Side-chain substitutions in a minibinder against a bacterial RES domain-containing protein

The starting design was an 89-residue helical minibinder, modelled with its first and third helices lying against a bacterial RES domain-containing protein. Nothing was tested in the laboratory, and all structures and effects on binding are computed predictions.

Target sequence: MLSGWRICRRPFADLSGEGARQVGGRWNTPGQPMLYTAATPELAALEVRVHLDLAPDLIPDDYVLMRVDLGGLAIETVTAIPVDPAAFGDRWLAERRTPVLRVPSAIIAESSNLLINPLHPDGPGRMGPVRDFTFDARLWLPLR

Starting binder sequence: MSLKEQLEKVKQMRKKLVLLFLDVTQGGPGKIPEFFKEADKLFEYVNKVIEENKDDEEAKEELELVKKRIKAMEKEVQEIKERVEKANQ

Co-folded model of the target and the binder:
Amino acid sequence: MLSGWRICRRPFADLSGEGARQVGGRWNTPGQPMLYTAATPELAALEVRVHLDLAPDLIPDDYVLMRVDLGGLAIETVTAIPVDPAAFGDRWLAERRTPVLRVPSAIIAESSNLLINPLHPDGPGRMGPVRDFTFDARLWLPLR
Amino acid sequence: MSLKEQLEKVKQMRKKLVLLFLDVTQGGPGKIPEFFKEADKLFEYVNKVIEENKDDEEAKEELELVKKRIKAMEKEVQEIKERVEKANQ
């Protein structure tokens, strides 16, 4: 069964895609919601970790891991990142082609992110269990 | 004010700045002006602490890293600001 995985701070643990509507992302410009998830929880952790350039004691303590059940939803797959991913994503959102778009991860191209259109009639899937998430402290151990 | 107290103040100012950064990157552009204001305040304070404690090389290295991290966050917030402004045209 297909799942999308998202690690975020608890106030943002929903299926709305509102953050992306407000500020955009790699695959959308501001204006329409998009829910960004990873195909695996470890990729979700990597996606968050690369943007947390902080000492461990500065990391907020309210992160959660959220699963989104995407079973039975139609998927469009992108195998090569287009020249303008945001324009591609904007069209995919507006045209409501599928509830889910599978795209290569910018971090590890062999891995996928699962982008979800919350406004698609069949989306955004169902929110699964949400649990507290703590990054393993060894991710920040000082090497020097 | 002791260096230990100064470093604790830097930590608290960084914590505030990080929460503003996360509000902007995850929640929208409303906090962008406050983010830049607090980033400038922290950058200035860090420079003050470095100047007042020139003989502590370990503290200087730590604080120079803090300044680099402030600039990295500012760059990302500026990119978001420009993206949002372009979309609203």
């Amino acid at each position: 069964m297909l799942s999308g995985w998202r690690i975020c701070r608890r106030p943002f643990a929903d299926l709305s895609g509102e953050g992306a509507r407000q500020v955009g992302g790699r695959w959308n410009t501001p204006g329409q919601p998009m829910l960004y998830t990873a195909a695996t929880p470890e990729l979700a952790a990597l996606e968050v970790r690369v943007h947390l350039d902080l000492a461990p004691d500065l990391i907020p303590d309210d992160y959660v891991l959220m699963r989104v059940d995407l079973g039975g939803l139609a998927i469009e797959t992108v195998t090569a990142i287009p020249v303008d991913p945001a324009a591609f994503g904007d069209r995919w959102l507006a045209e409501r082609r599928t509830p889910v778009l599978r795209v290569p991860s910018a971090i590890i191209a062999e891995s996928s992110n699962l982008l979800i259109n919350p406004l698609h009639p069949d989306g955004p899937g169902r929110m699964g269990p949400v649990r507290d998430f703590t990054f393993d402290a060894r991710l920040w151990l000082p090497l020097r | 004010m002791s260096l230990k107290e100064q470093l604790e103040k830097v930590k608290q100012m960084r914590k505030k700045l990080v929460l503003l950064f996360l509000d902007v990157t995850q929640g929208g552009p409303g906090k962008i002006p406050e983010f830049f204001k607090e980033a400038d305040k922290l950058f200035e304070y860090v420079n003050k602490v470095i100047e007042e404690n020139k003989d502590d090389e370990e503290a200087k290295e730590e604080l120079e890293l803090v300044k680099k991290r402030i600039k990295a966050m500012e760059k990302e917030v500026q990119e978001i600001k420009e993206r949002v402004e372009k979309a609203n045209q």

Along binder helix 1, Lys11 formed a salt bridge with target Asp57, while Arg14, Lys15, Val18 and Leu19 covered a nonpolar patch made of target Leu54, Leu58 and Pro60. Further along, Leu22 met target Arg9 and Pro60, and Gln26 rested on target Phe12. From helix 3, Arg69 paired with target Asp53, and Ile80, Arg83 and Ala87 lay over target Val23 and Pro30. Each round made one substitution in the template, meaning the best design up to that point.

In round 1, R69M was predicted to bind more weakly than the starting design. Arg69 in helix 3 had lain against target Asp53 and formed a salt bridge with it, whereas methionine settled on target Leu54. The new nonpolar contact apparently did not make up for removing a polar partner from this acidic part of the loop.

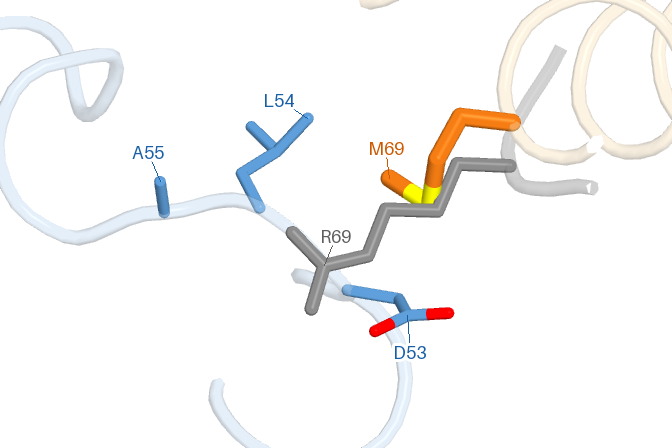
R69M beside target Asp53, Leu54 and Ala55, with the old side chain in gray, the new one in orange and target residues in blue. Each close-up shows one of several predicted models, with close polar atoms joined by dashes; the discussion ignores those that don't recur across predictions.

Round 2 tried V24L, and predicted binding was essentially unchanged. Valine and leucine at this helix 1 position both only grazed target Val23. Elsewhere, binder Leu22 gained contact with target Leu52 and binder Asp23 with target Phe12, without evident benefit.

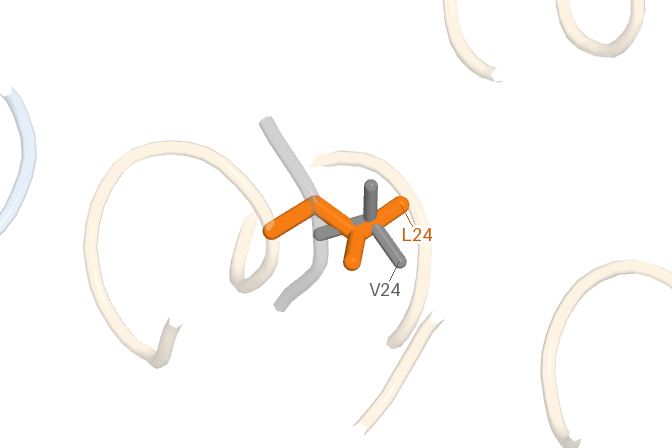
V24L, with no target residue near enough to be drawn.

With V84F in round 3, the design came out behind in the prediction. Val84 in helix 3 had been just within reach of target Gln22, Val23 and Pro30, and phenylalanine kept only a faint contact with Gln22. Binder Val18 gained target Pro60, but binder Arg69 lost its packing against target Asp53. The ring may have been too bulky to settle here.

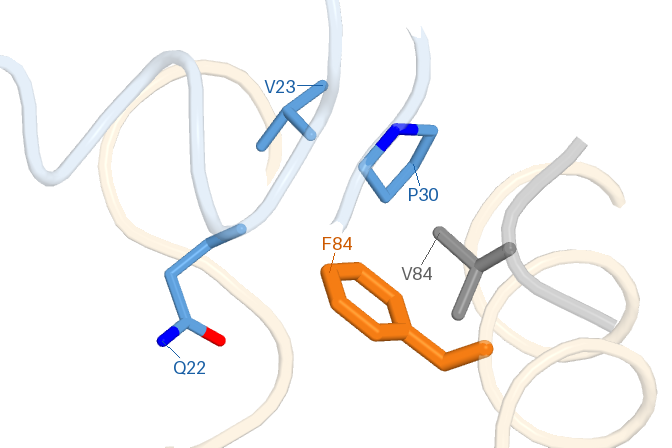
V84F near target Gln22, Val23 and Pro30.

A87K, in round 4, made no real difference to predicted binding. Near the end of helix 3, lysine kept alanine's contact with target Pro30 and added hydrogen bonds to that residue's backbone and to target Thr29. Such bonds at the edge of an interface compete with water, which may explain why they brought no advantage.

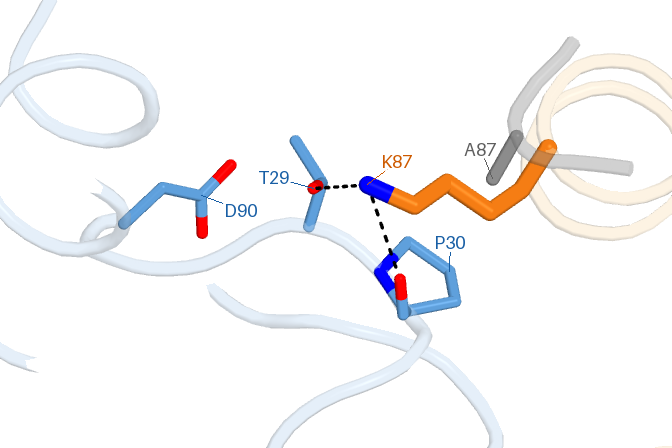
A87K with target Thr29, Pro30 and Asp90.

Round 5 introduced P29Q, which came out level with the template in the prediction. Pro29, at the start of helix 2, had only brushed target Gln22 and Val23, while glutamine hydrogen-bonded to both the side chain and backbone of Gln22. The cost of holding flexible side chains in place may have cancelled the gain.

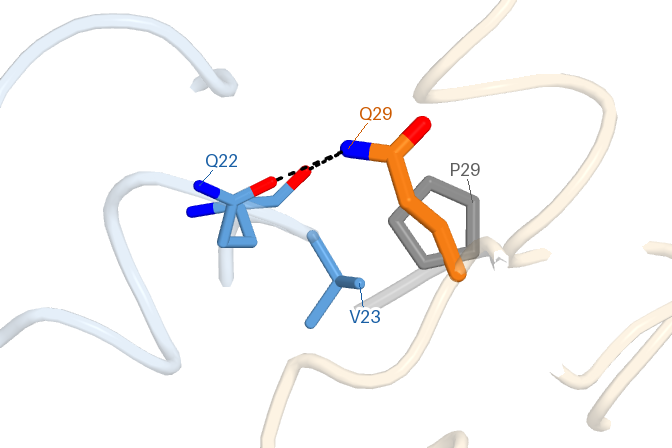
P29Q next to target Gln22 and Val23.

In round 6, V18I was predicted to bind about as well as the template, which was still the starting design. Valine in helix 1 had rested on target Leu54, and isoleucine reached target Leu58 as well. The patch seemed to have room for an extra methyl group but little need of it.

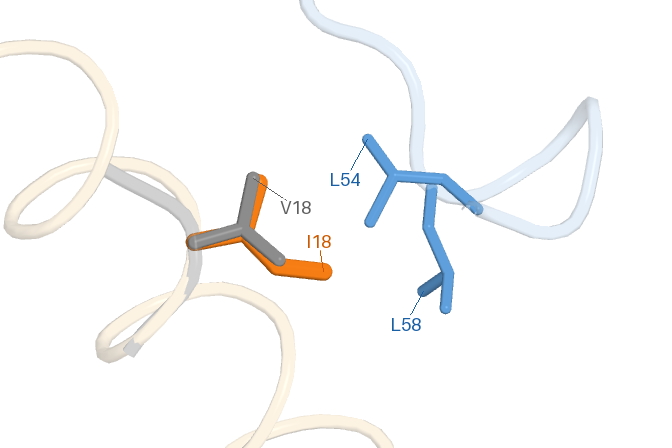
V18I against target Leu54 and Leu58.

Round 7 made Q26D, and predicted binding was improved. Both glutamine and aspartate at the end of helix 1 lay against target Phe12, so the direct contacts did not explain the result. One possibility is that a negative charge suited the neighbourhood of target Arg9, even without a new salt bridge in this model. The Q26D variant became the template.

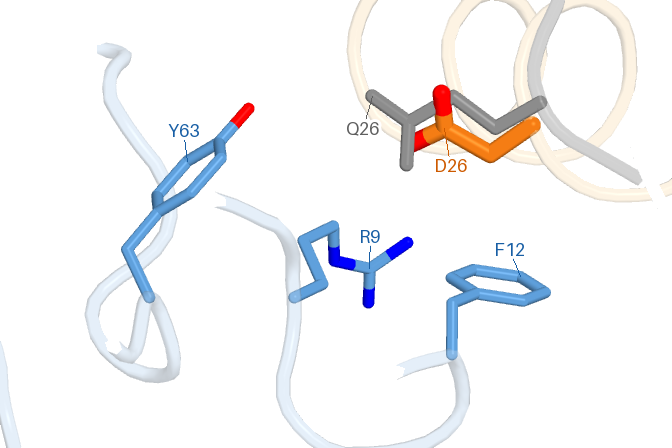
Q26D among target Arg9, Phe12 and Tyr63.

R14Q followed in round 8 and was predicted to bind more tightly. Glutamine in helix 1 leaned on target Leu58 as arginine had, and elsewhere binder Arg69 lost its salt bridge with target Asp53. These contacts gave no clear reason for the gain, although a smaller, uncharged side chain may have sat more easily beside the leucine. R14Q was carried forward with Q26D.

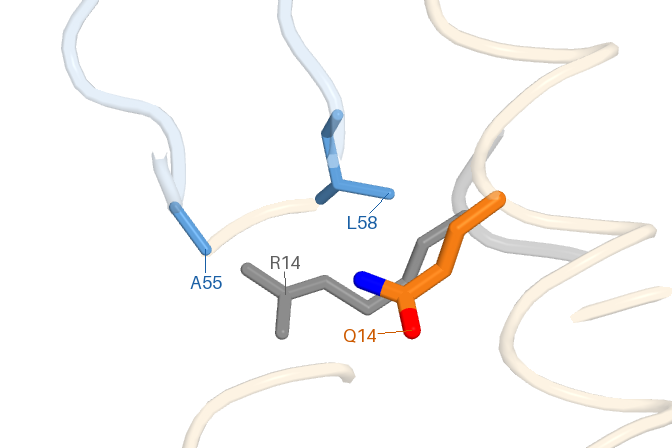
R14Q beside target Ala55 and Leu58.

In round 9, F21Q left predicted binding about where it was. Phe21 in helix 1 had lain against target His51, whereas glutamine found no lasting partner. Binder Thr25 also lost its contact with that histidine, and binder Glu76 its hydrogen bond to it. New contacts from binder Val18 to target Pro60 and from binder Val84 to target Val23 may have compensated. The template kept Phe21.

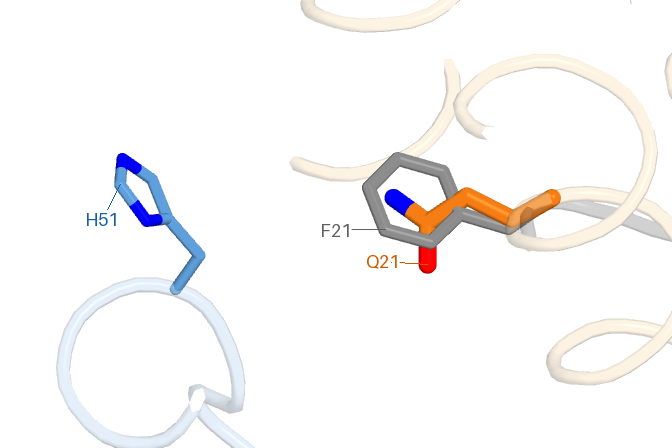
F21Q with target His51.

Round 10 tested Q14I, and the modelled interface deteriorated. Isoleucine touched target Leu58 as glutamine had, and binder Lys15 gained contact with the same leucine, so the contacts did not account for the decline. Since arginine, glutamine and isoleucine all reached that residue, side-chain character probably mattered more, and a branched, wholly nonpolar one may have fitted less well than glutamine.

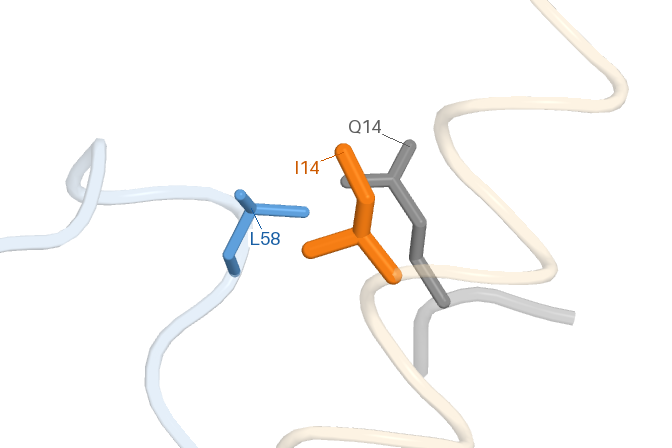
Q14I against target Leu58.

For K11N in round 11, predicted binding was much the same as the template's. Lys11 in helix 1 had lain against target Asp57 and formed a salt bridge with it, while the shorter asparagine scarcely reached target Asp57 and Leu58. This ion pair therefore appeared to contribute little, as is common for charges exposed to solvent.

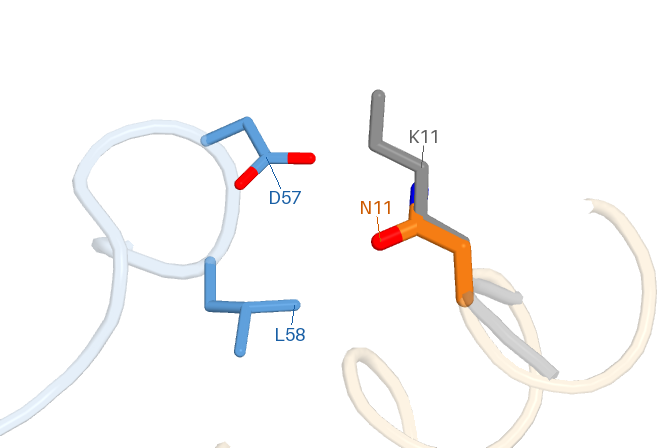
K11N near target Asp57 and Leu58.

The round 12 substitution, V84I, came out neither ahead nor behind in the prediction. Isoleucine exchanged valine's glancing contacts for a firmer one with target Val23. Together with V84F, this suggested that the site tolerated a modest aliphatic side chain more readily than an aromatic ring. Val84 was retained.

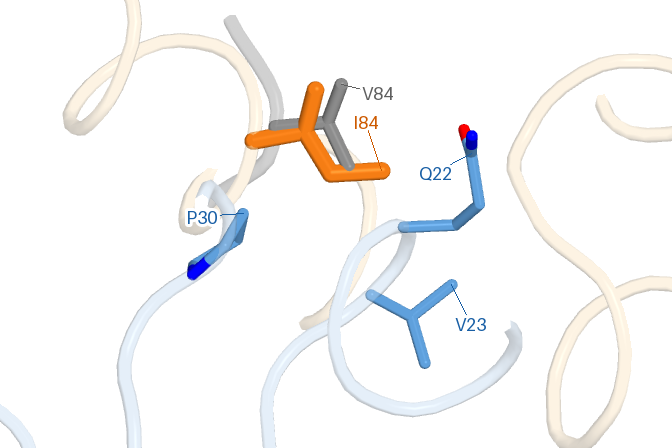
V84I with target Gln22, Val23 and Pro30.

In round 13, R83L was predicted to bind worse. Arg83 in helix 3 had rested on target Pro30 and donated a hydrogen bond to the backbone of target Val23. Leucine preserved only the proline contact, and the hydrogen bond between binder Glu76 and target His51 also disappeared. Arginine probably suited the site because it combines an aliphatic stem with a tip able to bind a backbone carbonyl.

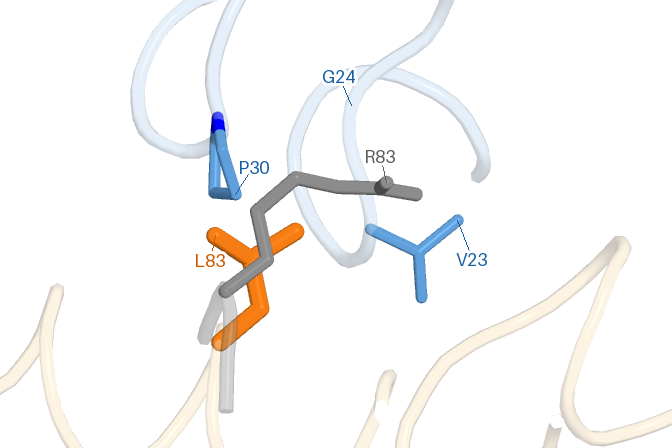
R83L beside target Val23, Gly24 and Pro30.

Round 14 tried P29Y, and predicted binding was greatly reduced. Proline had sat lightly against target Gln22 and Val23, but with tyrosine the binder could not be placed reliably, leaving no new contacts to interpret. Because glutamine had been tolerated here, the large, rigid ring was a likelier cause than the loss of proline itself.

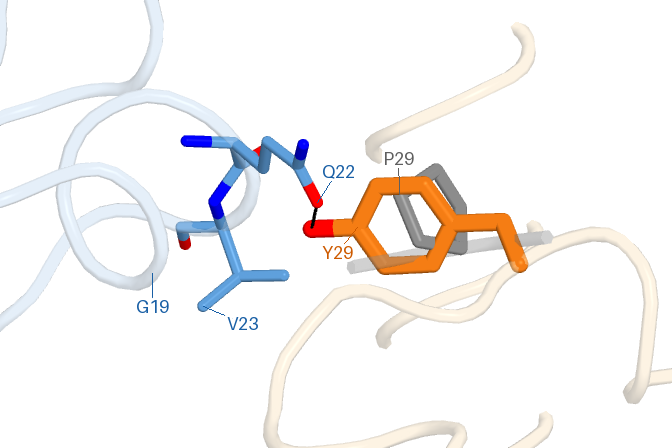
P29Y with target Gly19, Gln22 and Val23.

With G28L in round 15, the modelled interface improved. Gly28, in the loop between helices 1 and 2, had made only marginal contact with target Gln22 and Val23, whereas leucine lay against target Phe12. Around it, binder Asp26 gained a salt bridge with target Arg9, the backbone of binder Leu22 hydrogen-bonded to the same arginine, and binder Pro29 closed onto target Val23. Covering the aromatic ring plausibly helped seat this whole end of the binder. G28L joined Q26D and R14Q in the template.

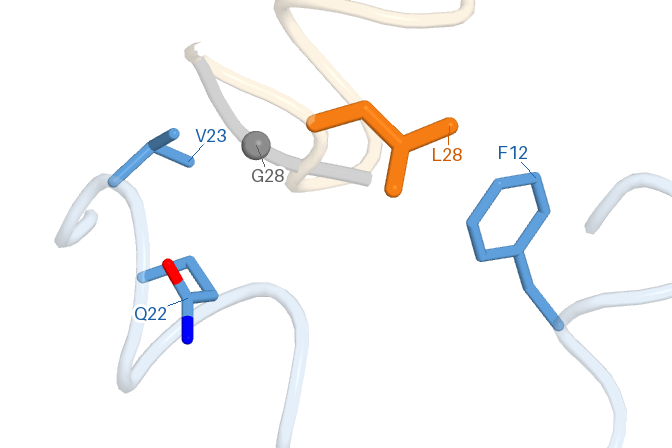
G28L among target Phe12, Gln22 and Val23.

V18W, in round 16, was predicted to bind more weakly. Where valine had met only target Leu54, tryptophan spread across target His51, Leu52 and Leu54, and binder Leu22 lost its own contact with Leu52. A site that had accepted isoleucine seemed to accommodate the much larger indole only at a neighbour's expense.

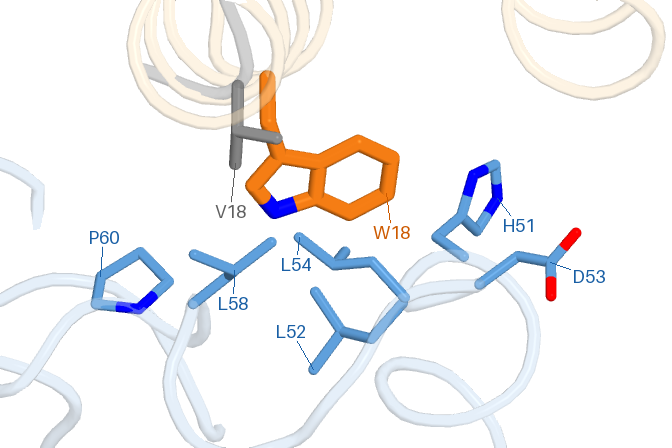
V18W with target His51, Leu52, Asp53, Leu54, Leu58 and Pro60.

Round 17 made D26M, which fell behind the template in the prediction. Methionine still lay on target Phe12, but aspartate's salt bridge with target Arg9 was gone, as was the hydrogen bond between that arginine and the backbone of binder Leu22. Glutamine, aspartate and methionine had all touched the ring, so aspartate's advantage most likely came from its charge.

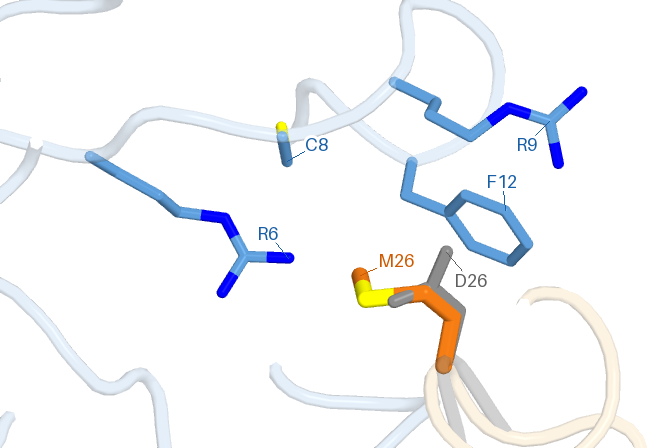
D26M near target Arg6, Cys8, Arg9 and Phe12.

The best design of the series carried R14Q, Q26D and G28L, and was predicted to bind far better than the starting design, with a confidently modelled interface.

Final binder sequence: MSLKEQLEKVKQMQKKLVLLFLDVTDGLPGKIPEFFKEADKLFEYVNKVIEENKDDEEAKEELELVKKRIKAMEKEVQEIKERVEKANQ

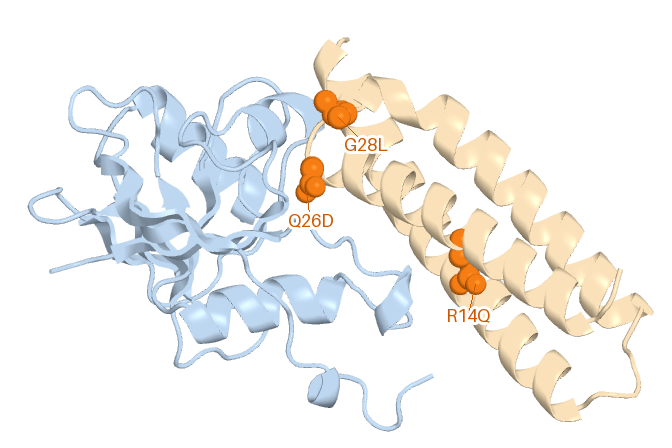
The whole final complex, with the target in pale blue, the binder in pale orange and the side chains changed by R14Q, Q26D and G28L as orange spheres.

Overall, the predictions favored a binder that engaged target Arg9 and Phe12 together, with aspartate at binder position 26, leucine at 28 and the backbone of Leu22 available to the arginine. Binder Asp23 also paired with that arginine in the final model. Over target Leu54 and Leu58, they favored glutamine at 14 and a compact aliphatic residue, valine or isoleucine, at 18. On helix 3, arginine was preferred to the nonpolar replacements tried at 69 and 83, and in the final model these arginines hydrogen-bonded to the target backbone at Asp53 and Val23, respectively.

The predictions disfavored large aromatic side chains at binder positions 18, 84 and especially 29, as well as isoleucine at 14 and uncharged residues at 26. Positions 11, 21, 24 and 87 each tolerated the one substitution tried. Added contacts alone were a poor guide to predicted binding, which was best served by complementing target Arg9, covering target Phe12 and keeping the hydrogen bonds to the target backbone.